Side-chain recognition between an antibody Fv and a Dabb family protein

The starting design is an antibody Fv modelled against a Dabb family protein from Nocardioides, where it sits across an exposed loop and the neighbouring helical surface. Every structure and every effect on binding described here is computed, and none is measured.

Target sequence: MSNDRVLRHVILFRLHEGADADRALELLRSFRPPGTLKWVIERSVDERKGVVIVEDSTFVDEAALDAFRVSPDHAEAVAFMRDNADWTVGDWWE

Starting design: VH: QVQLVQSGAEVKKPGASVKVSCKASGYTSPFAEVHWVRQAPGQGLEWMGRIWPDDGITKYAPRLQDRVTMTRDTSTSTVYMELSSLRSEDTAVYYCAREEYSPSGSKFVWGQGTTVTVSS VL: DVVMTQSPLSLPVTLGQPASISCKSSQSFLYAGASTYINWFQQRPGQSPRRLIYKASTRASGVPDRFSGSGSGTDFTLKISRVEAEDVGVYYCMQYLATPSTFGQGTRLEIK

Predicted starting complex, target first:
Amino acid sequence: MSNDRVLRHVILFRLHEGADADRALELLRSFRPPGTLKWVIERSVDERKGVVIVEDSTFVDEAALDAFRVSPDHAEAVAFMRDNADWTVGDWWE
Amino acid sequence: QVQLVQSGAEVKKPGASVKVSCKASGYTSPFAEVHWVRQAPGQGLEWMGRIWPDDGITKYAPRLQDRVTMTRDTSTSTVYMELSSLRSEDTAVYYCAREEYSPSGSKFVWGQGTTVTVSS
Amino acid sequence: DVVMTQSPLSLPVTLGQPASISCKSSQSFLYAGASTYINWFQQRPGQSPRRLIYKASTRASGVPDRFSGSGSGTDFTLKISRVEAEDVGVYYCMQYLATPSTFGQGTRLEIK
């Protein structure tokens, strides 16, 4: 059967102690990748284990997610989050 | 099918602003992005920016970012482009173009264009 | 900015003959996945543009099969297998992987 499902891409970023959460939100919200059906960036209400930022996105297909990963427009956000967070990714077809 | 209808032609003086509307009619997908592209007389296409109508996120061409604002009205399926501090070199046809996504492909539709003339 | 360079800029063609238009990008990050952000547009005289090809090689719905796109990396090509009178116009390639999105200069196709 041909793949007519979309690709969910969800990231939980756990910010390091003292990291600038407002700056993280700003950077992640300022660049929405082309080919996205959903692009939600929110601070988690549950902070029992620290500040968590949720990236809840949906891509039209895998090629769109792959292109996002290499986009130079994403590089500043990646650099900031690399220095200021650990994260876990969940990807699945829906 | 989605169709894009833009507001009518405008004549402006240098220093003024113009706001062009782009209304989507027919069946529309919530999964879309709208580009604004302009074409000066006898010239090629210049990308000005894009807006996602569902959440209003924008991205502007760096050369125009200080003068361009894109907004939307979800209740009327309309997006707007406003260009301020107009100069004679802003004389162009302004197009909106809407890309709609699905796993089976994408649709890409252009508005009819809006002529903006900036003359002293 | 990514510069998209088209050649030729003017393309006179005899009816029924093939035509080929080249588009080259200034940045090598346009590779597998990234080529999903390459479009070709046609603008007939006095009309709005329309999309012919997306993802470098995928024909848009309703576009005749005499139009084809190919390429990867930095080099992309639009071909018309047999030019018809209705093909007169200006053809643009476009990338939108990197901001700002950029178009080639345009190739004006004319019938000799």
């Amino acid at each position: 059967m041909s793949n007519d499902r979309v690709l969910r891409h969800v990231i939980l970023f756990r910010l390091h102690e003292g990291a600038d959460a407002d700056r993280a939100l700003e950077l992640l919200r300022s660049f929405r990748p082309p080919g996205t059906l959903k692009w939600v960036i929110e601070r988690s209400v549950d902070e029992r284990k620290g500040v968590v930022i949720v990236e809840d996105s949906t891509f039209v297909d895998e090629a769109a997610l792959d292109a996002f990963r290499v986009s130079p427009d994403h590089a500043e956000a990646v650099a900031f989050m690399r220095d200021n967070a650990d994260w876990t990714v969940g990807d699945w077809w829906e | 099918q989605v169709q894009l209808v833009q507001s009518g032609a405008e004549v402006k003086k240098p220093g003024a602003s113009v706001k062009v509307s782009c209304k989507a009619s027919g069946y529309t997908s919530p999964f879309a992005e709208v580009h604004w592209v302009r074409q000066a007389p006898g010239q090629g296409l210049e990308w000005m920016g894009r807006i996602w109508p569902d959440d209003g996120i924008t991205k502007y061409a760096p050369r125009l970012q200080d003068r361009v604002t894109m907004t939307r009205d979800t209740s009327t399926s309309t997006v707007y482009m406003e260009l301020s501090s107009l100069r004679s070199e802003d004389t162009a046809v302004y197009y909106c173009a809407r890309e709609e996504y699905s796993p089976s492909g994408s649709k890409f539709v252009w508005g009819q264009g809006t002529t903006v003339t900036v003359s002293s | 900015d990514v510069v998209m360079t088209q050649s030729p800029l003017s393309l006179p063609v005899t009816l029924g003959q093939p035509a080929s238009i080249s588009c080259k990008s200034s940045q090598s990050f346009l590779y597998a996945g990234a080529s999903t952000y390459i479009n070709w547009f046609q603008q007939r005289p006095g009309q709005s543009p329309r999309r012919l090809i997306y993802k470098a090689s995928t024909r848009a719905s309703g576009v005749p099969d005499r139009f084809s796109g190919s390429g990867s990396g930095t080099d992309f090509t639009l071909k018309i297998s047999r030019v018809e009178a209705e093909d007169v116009g200006v053809y643009y390639c476009m990338q939108y992987l990197a901001t700002p999105s950029t178009f080639g200069q345009g190739t004006r196709l004319e019938i000799k």

Binder residues are marked HC for the heavy chain or LC for the light chain, and numbering runs sequentially along each chain instead of following an antibody scheme.

In the starting pose, CDR-H2 gathers around target R32: HC W52 and HC I57 lie against it, while HC D54 and HC D55 form salt bridges with it. Further along the target, P34 meets LC Y37 and LC Y96, G35 meets HC Y101, and L37 meets HC F31. The light chain covers the helical surface from target A67 to D73, and LC K55 pairs with target D61. Each candidate is compared with the parent, meaning the best design up to that point.

The change LC L97F, in CDR-L3, is predicted to improve binding. The leucine rests on target A67 and S71, with a backbone hydrogen bond to S71. The phenylalanine lacks that bond but keeps touching those residues and extends to target V70 and P72. A broad ring probably covers this patch of small, mostly nonpolar side chains more fully. The candidate becomes the parent.

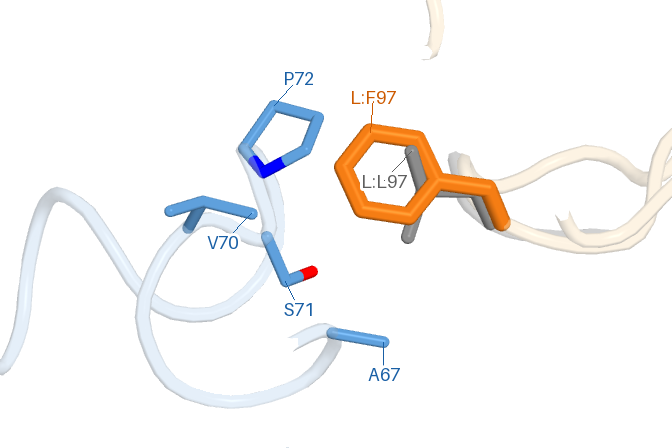
LC L97F is shown with the old side chain in gray, the new one in orange, and target A67, V70, S71 and P72 in blue. In every panel, a dashed line is a polar contact in that particular model; the text counts only contacts that most of the models share.

With HC D54F, in CDR-H2, computed binding goes down sharply. The aspartate forms a salt bridge with target R32, whereas the phenylalanine variant cannot be placed reliably, so its contacts are unknown. A bulky nonpolar ring presumably makes a poor substitute for a small polar partner of the arginine. The parent is retained.

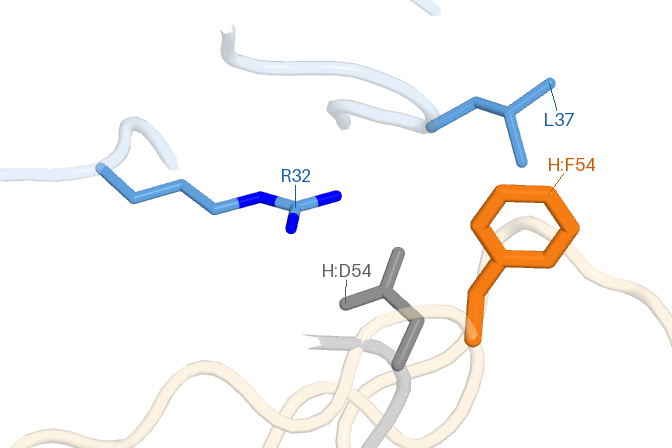
HC D54F is shown with target R32 and L37.

The candidate carrying HC S104H, in CDR-H3, outperforms the parent in silico. The serine makes a main-chain hydrogen bond with the backbone of target N3. The histidine instead lies against target D4 and hydrogen-bonds to it. An imidazole offers both a flat surface and a hydrogen-bond donor, which plausibly suits this acidic spot near the target's N terminus. The change is carried forward.

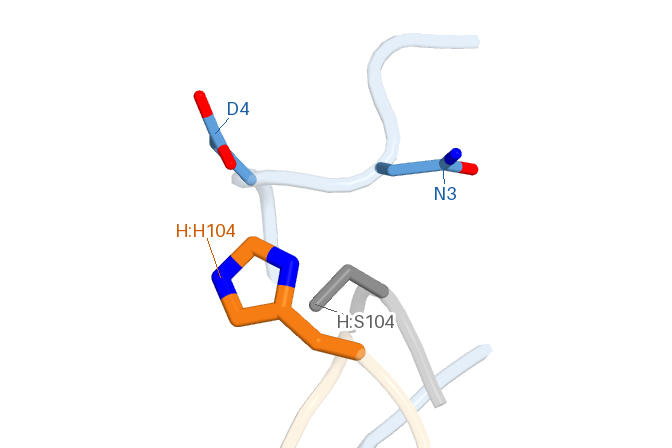
HC S104H appears beside target N3 and D4.

For HC F31N, in CDR-H1, predicted binding is improved. Old and new side chains alike touch target L37, so the local contacts do not explain the gain. Elsewhere, HC I57 and HC K59 come into contact with the target's own F31. The smaller, polar residue may let the heavy chain settle a little differently. This candidate is the new parent.

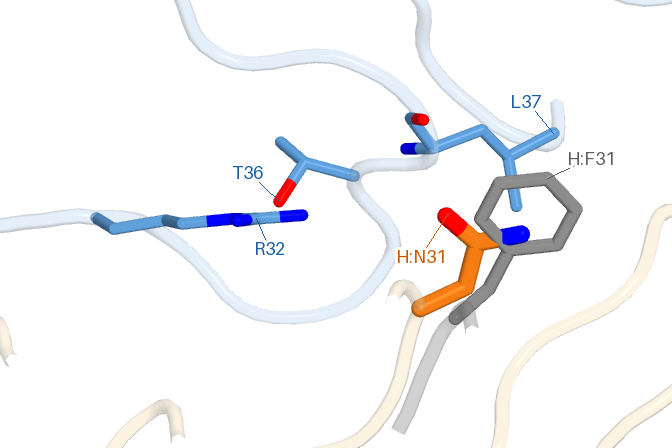
HC F31N is drawn with target R32, T36 and L37.

HC E99Q, in CDR-H3, leaves predicted binding essentially unchanged. Neither the glutamate nor its neutral amide counterpart holds a persistent contact with the target, which suggests that this charge matters little to recognition. The parent keeps its glutamate.

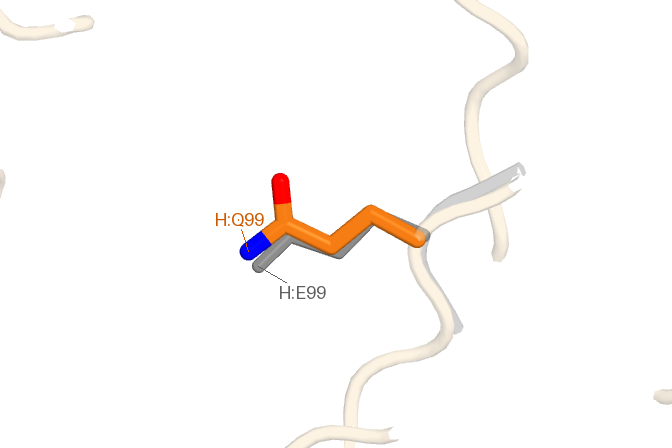
HC E99Q is shown with no target residue near enough to be drawn.

LC T99H, in CDR-L3, is predicted to impair binding severely. The threonine holds target D73 through both backbone and side-chain hydrogen bonding, and with histidine only the backbone interaction survives. HC I57 and HC K59 also lose touch with target F31. A short hydroxyl side chain seems well placed for the D73 carboxylate, in a geometry that the larger ring cannot reproduce. The change is set aside.

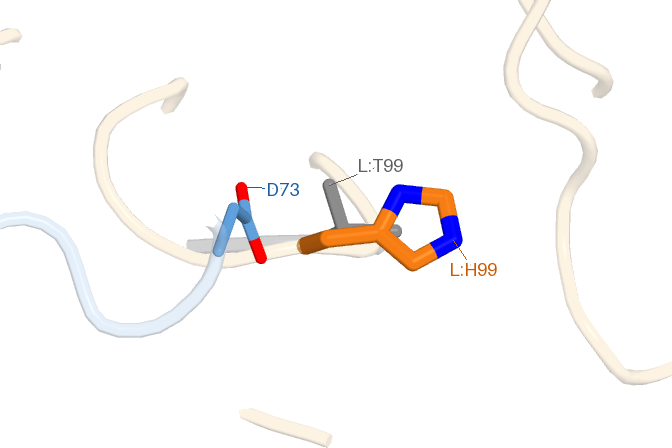
LC T99H is shown next to target D73.

Predicted binding is reduced by HC W52Y, in CDR-H2. The tryptophan lies against target R32 and hydrogen-bonds to its backbone. Tyrosine does the same and also bonds to the backbone of target P33. In addition, HC R50 and HC Y101 gain contacts, while HC I57 leaves target F31. The added hydrogen bonds bring no net benefit, perhaps because the larger indole fits against the arginine better than a phenol does. Tryptophan stays.

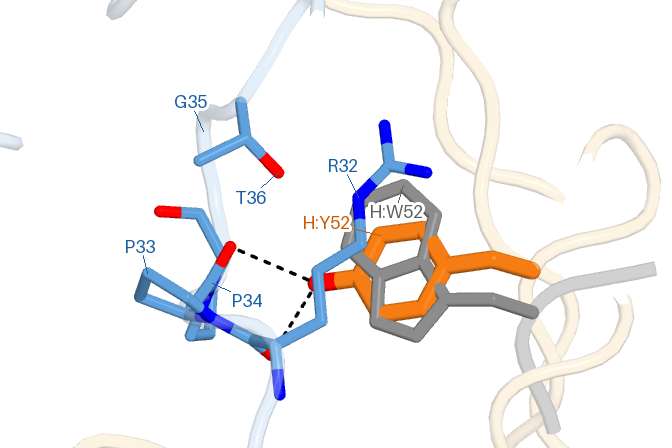
HC W52Y is drawn with the target loop from R32 to T36.

The HC I57T candidate, also altered in CDR-H2, underperforms by a wide margin in silico. Isoleucine spans target F31 and R32, but threonine reaches only R32. HC K59 loses target F31 as well, HC W52 loses its bond to the R32 backbone, and HC Y101 slips off target P34. New contacts around target P34 and G35 do not compensate. The shorter side chain may allow the heavy chain to shift along the loop, and the parent remains as it was.

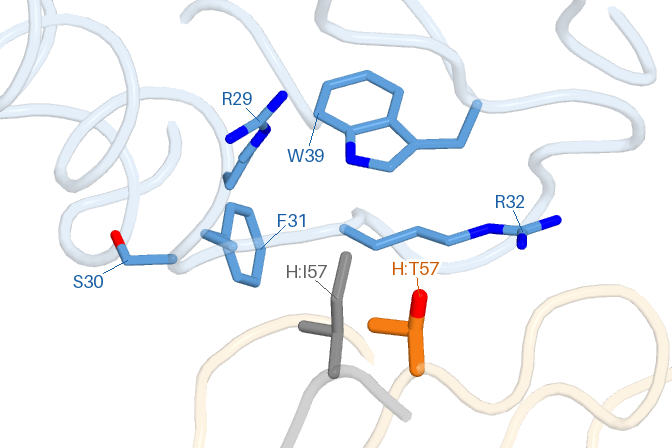
HC I57T appears with target R29, S30, F31, R32 and W39.

When LC F97L returns leucine to CDR-L3, computed binding goes down. In the current parent the phenylalanine covers target V70, S71 and P72, whereas leucine touches P72 alone. This agrees with the earlier comparison at this position and supports the inference that coverage of the helical patch matters. Phenylalanine is kept.

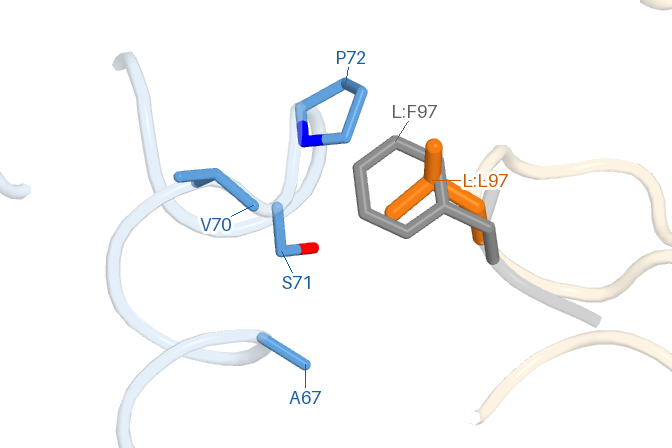
LC F97L is shown with target A67, V70, S71 and P72.

LC S35G, in CDR-L1, performs about as well as the parent in silico. The serine only grazes target A63, while glycine forms a main-chain hydrogen bond with that residue's backbone. The heavy-chain contacts also rearrange: HC N31 bonds to the backbone of target L37, HC W52 exchanges its bond to target R32 for contact with S30 and F31, and HC I57 leaves target F31 and R32. Gains and losses may roughly cancel. The change is not adopted.

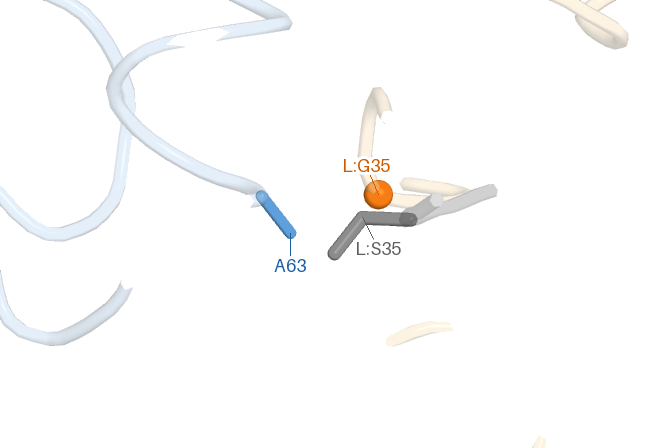
LC S35G is drawn beside target A63.

With HC Y101D, in CDR-H3, predicted binding is greatly reduced. The tyrosine lies over target P34 and G35, but aspartate makes only glancing contact with target G35, L37 and V60. HC I57 and HC K59 also part from target F31. A proline followed by a glycine presents nonpolar surface and exposed backbone, which probably suit an aromatic ring far better than a short carboxylate that is costly to remove from water. The tyrosine is retained.

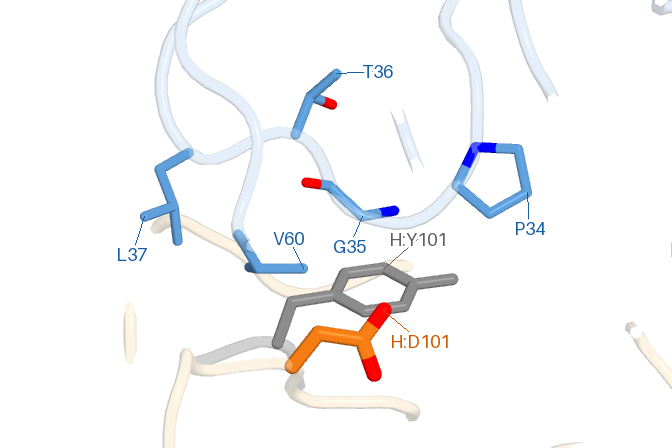
HC Y101D is shown with target P34, G35, T36, L37 and V60.

HC W52E, in CDR-H2, is predicted to impair binding heavily. The tryptophan rests on target R32 and bonds to its backbone, while the glutamate variant yields no trustworthy pose. Together with the tyrosine result, this suggests that the position needs a large aromatic surface, and that a charge opposite to the arginine's is no replacement. The parent stands.

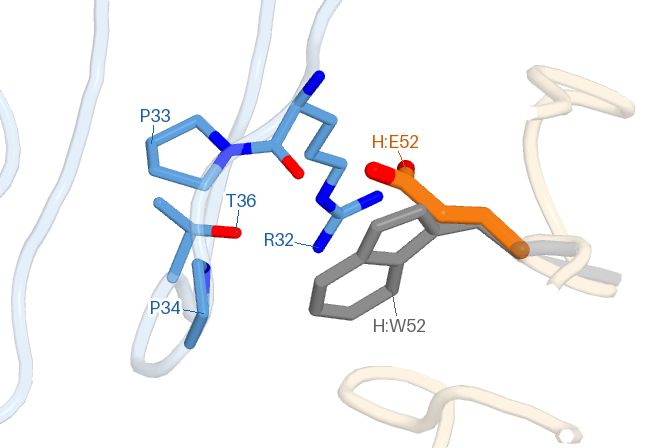
HC W52E is shown with the variant laid onto the earlier design's pose, near target R32, P33, P34 and T36.

Computed binding holds about level with LC T99S, in CDR-L3. Serine preserves the threonine's backbone and side-chain hydrogen bonding to target D73. HC I57 and HC K59 lose target F31, just as they do with histidine here, so the histidine's large penalty more likely arises at D73 itself. The hydroxyl appears to be the useful feature and the methyl group dispensable. Threonine remains in the parent.

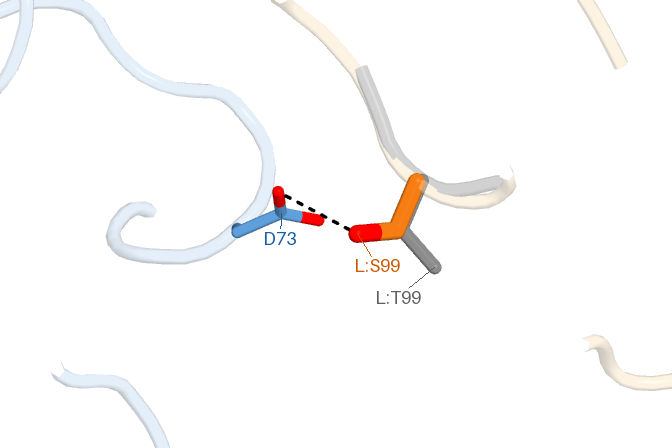
LC T99S appears next to target D73.

HC D55Y, in CDR-H2, sends computed binding steeply down. The aspartate's salt bridge with target R32 gives way to tyrosine contacts with target R29, E42 and the backbone of I41. HC D54 loses its own salt bridge, HC W52 its bond to the R32 backbone, and HC I57 its contact with target F31. Although CDR-H3 gains contacts, the arrangement around the arginine is largely undone, which is the likely cause. The change is discarded.

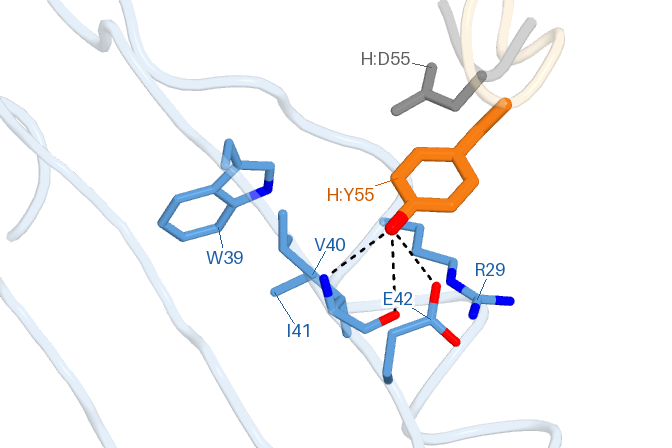
HC D55Y is shown with the old binder laid onto the new pose, near target R29, W39, V40, I41 and E42.

For HC I57E, in CDR-H2, predicted binding is about the same as the parent's. Where isoleucine touches target F31 and R32, glutamate lies along S30 and F31 and hydrogen-bonds to the R32 backbone. HC R50 and HC K59 add bonds to the backbone of target R32 and S30, respectively. Since glutamate is tolerated and threonine is not, reach may matter more here than nonpolar character. The parent keeps isoleucine.

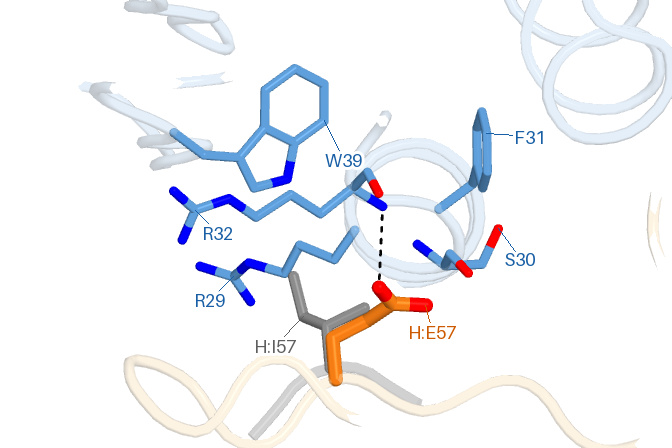
HC I57E is drawn with target R29, S30, F31, R32 and W39.

The HC D54S candidate, altered in CDR-H2, roughly matches the parent in silico. A hydrogen bond from serine to target R32 replaces the salt bridge. Set against the phenylalanine result, this implies that a small polar partner is enough, at least while HC D55 supplies a negative charge. The change is not carried forward.

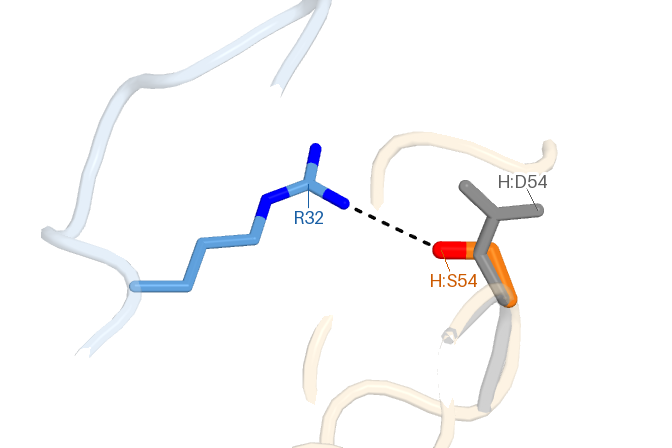
HC D54S is shown beside target R32.

The best design overall is LC L97F + HC S104H + HC F31N, whose predicted binding is greatly improved over the start and whose interface is modelled with confidence.

Final design: VH: QVQLVQSGAEVKKPGASVKVSCKASGYTSPNAEVHWVRQAPGQGLEWMGRIWPDDGITKYAPRLQDRVTMTRDTSTSTVYMELSSLRSEDTAVYYCAREEYSPHGSKFVWGQGTTVTVSS VL: DVVMTQSPLSLPVTLGQPASISCKSSQSFLYAGASTYINWFQQRPGQSPRRLIYKASTRASGVPDRFSGSGSGTDFTLKISRVEAEDVGVYYCMQYFATPSTFGQGTRLEIK

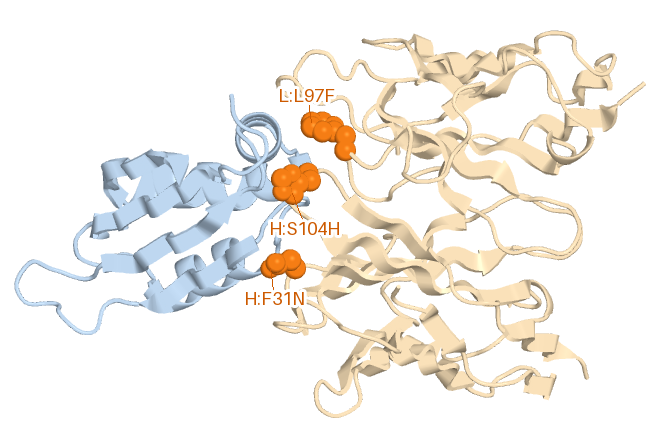
The whole final complex is shown with the target in pale blue, the binder in pale orange, and the side chains that differ from the start as orange spheres.

The predictions favor a binder that surrounds target R32 and covers the loop that follows it. Around the arginine, they favor tryptophan at HC 52, aspartate at HC 55, a small polar residue such as aspartate or serine at HC 54, and a side chain with the reach of isoleucine or glutamate at HC 57. Along the rest of that stretch, they favor tyrosine at HC 101 over target P34 and G35, and asparagine in preference to phenylalanine at HC 31 beside target L37.

Away from the loop, the modelled interface does best with phenylalanine at LC 97 across target V70 to P72, a small hydroxyl residue at LC 99 for target D73, and histidine at HC 104 against target D4. The salt bridge from LC K55 to target D61 is present in the final design but untested, while HC 99 and LC 35 tolerate the modest changes tried. The predictions disfavor bulky rings in place of the small polar partners of target R32 and D73, acids in place of the aromatics that lie on the loop, and shortening HC 57 to threonine. Extra hydrogen bonds elsewhere are not expected to make up reliably for a poorer fit at these positions.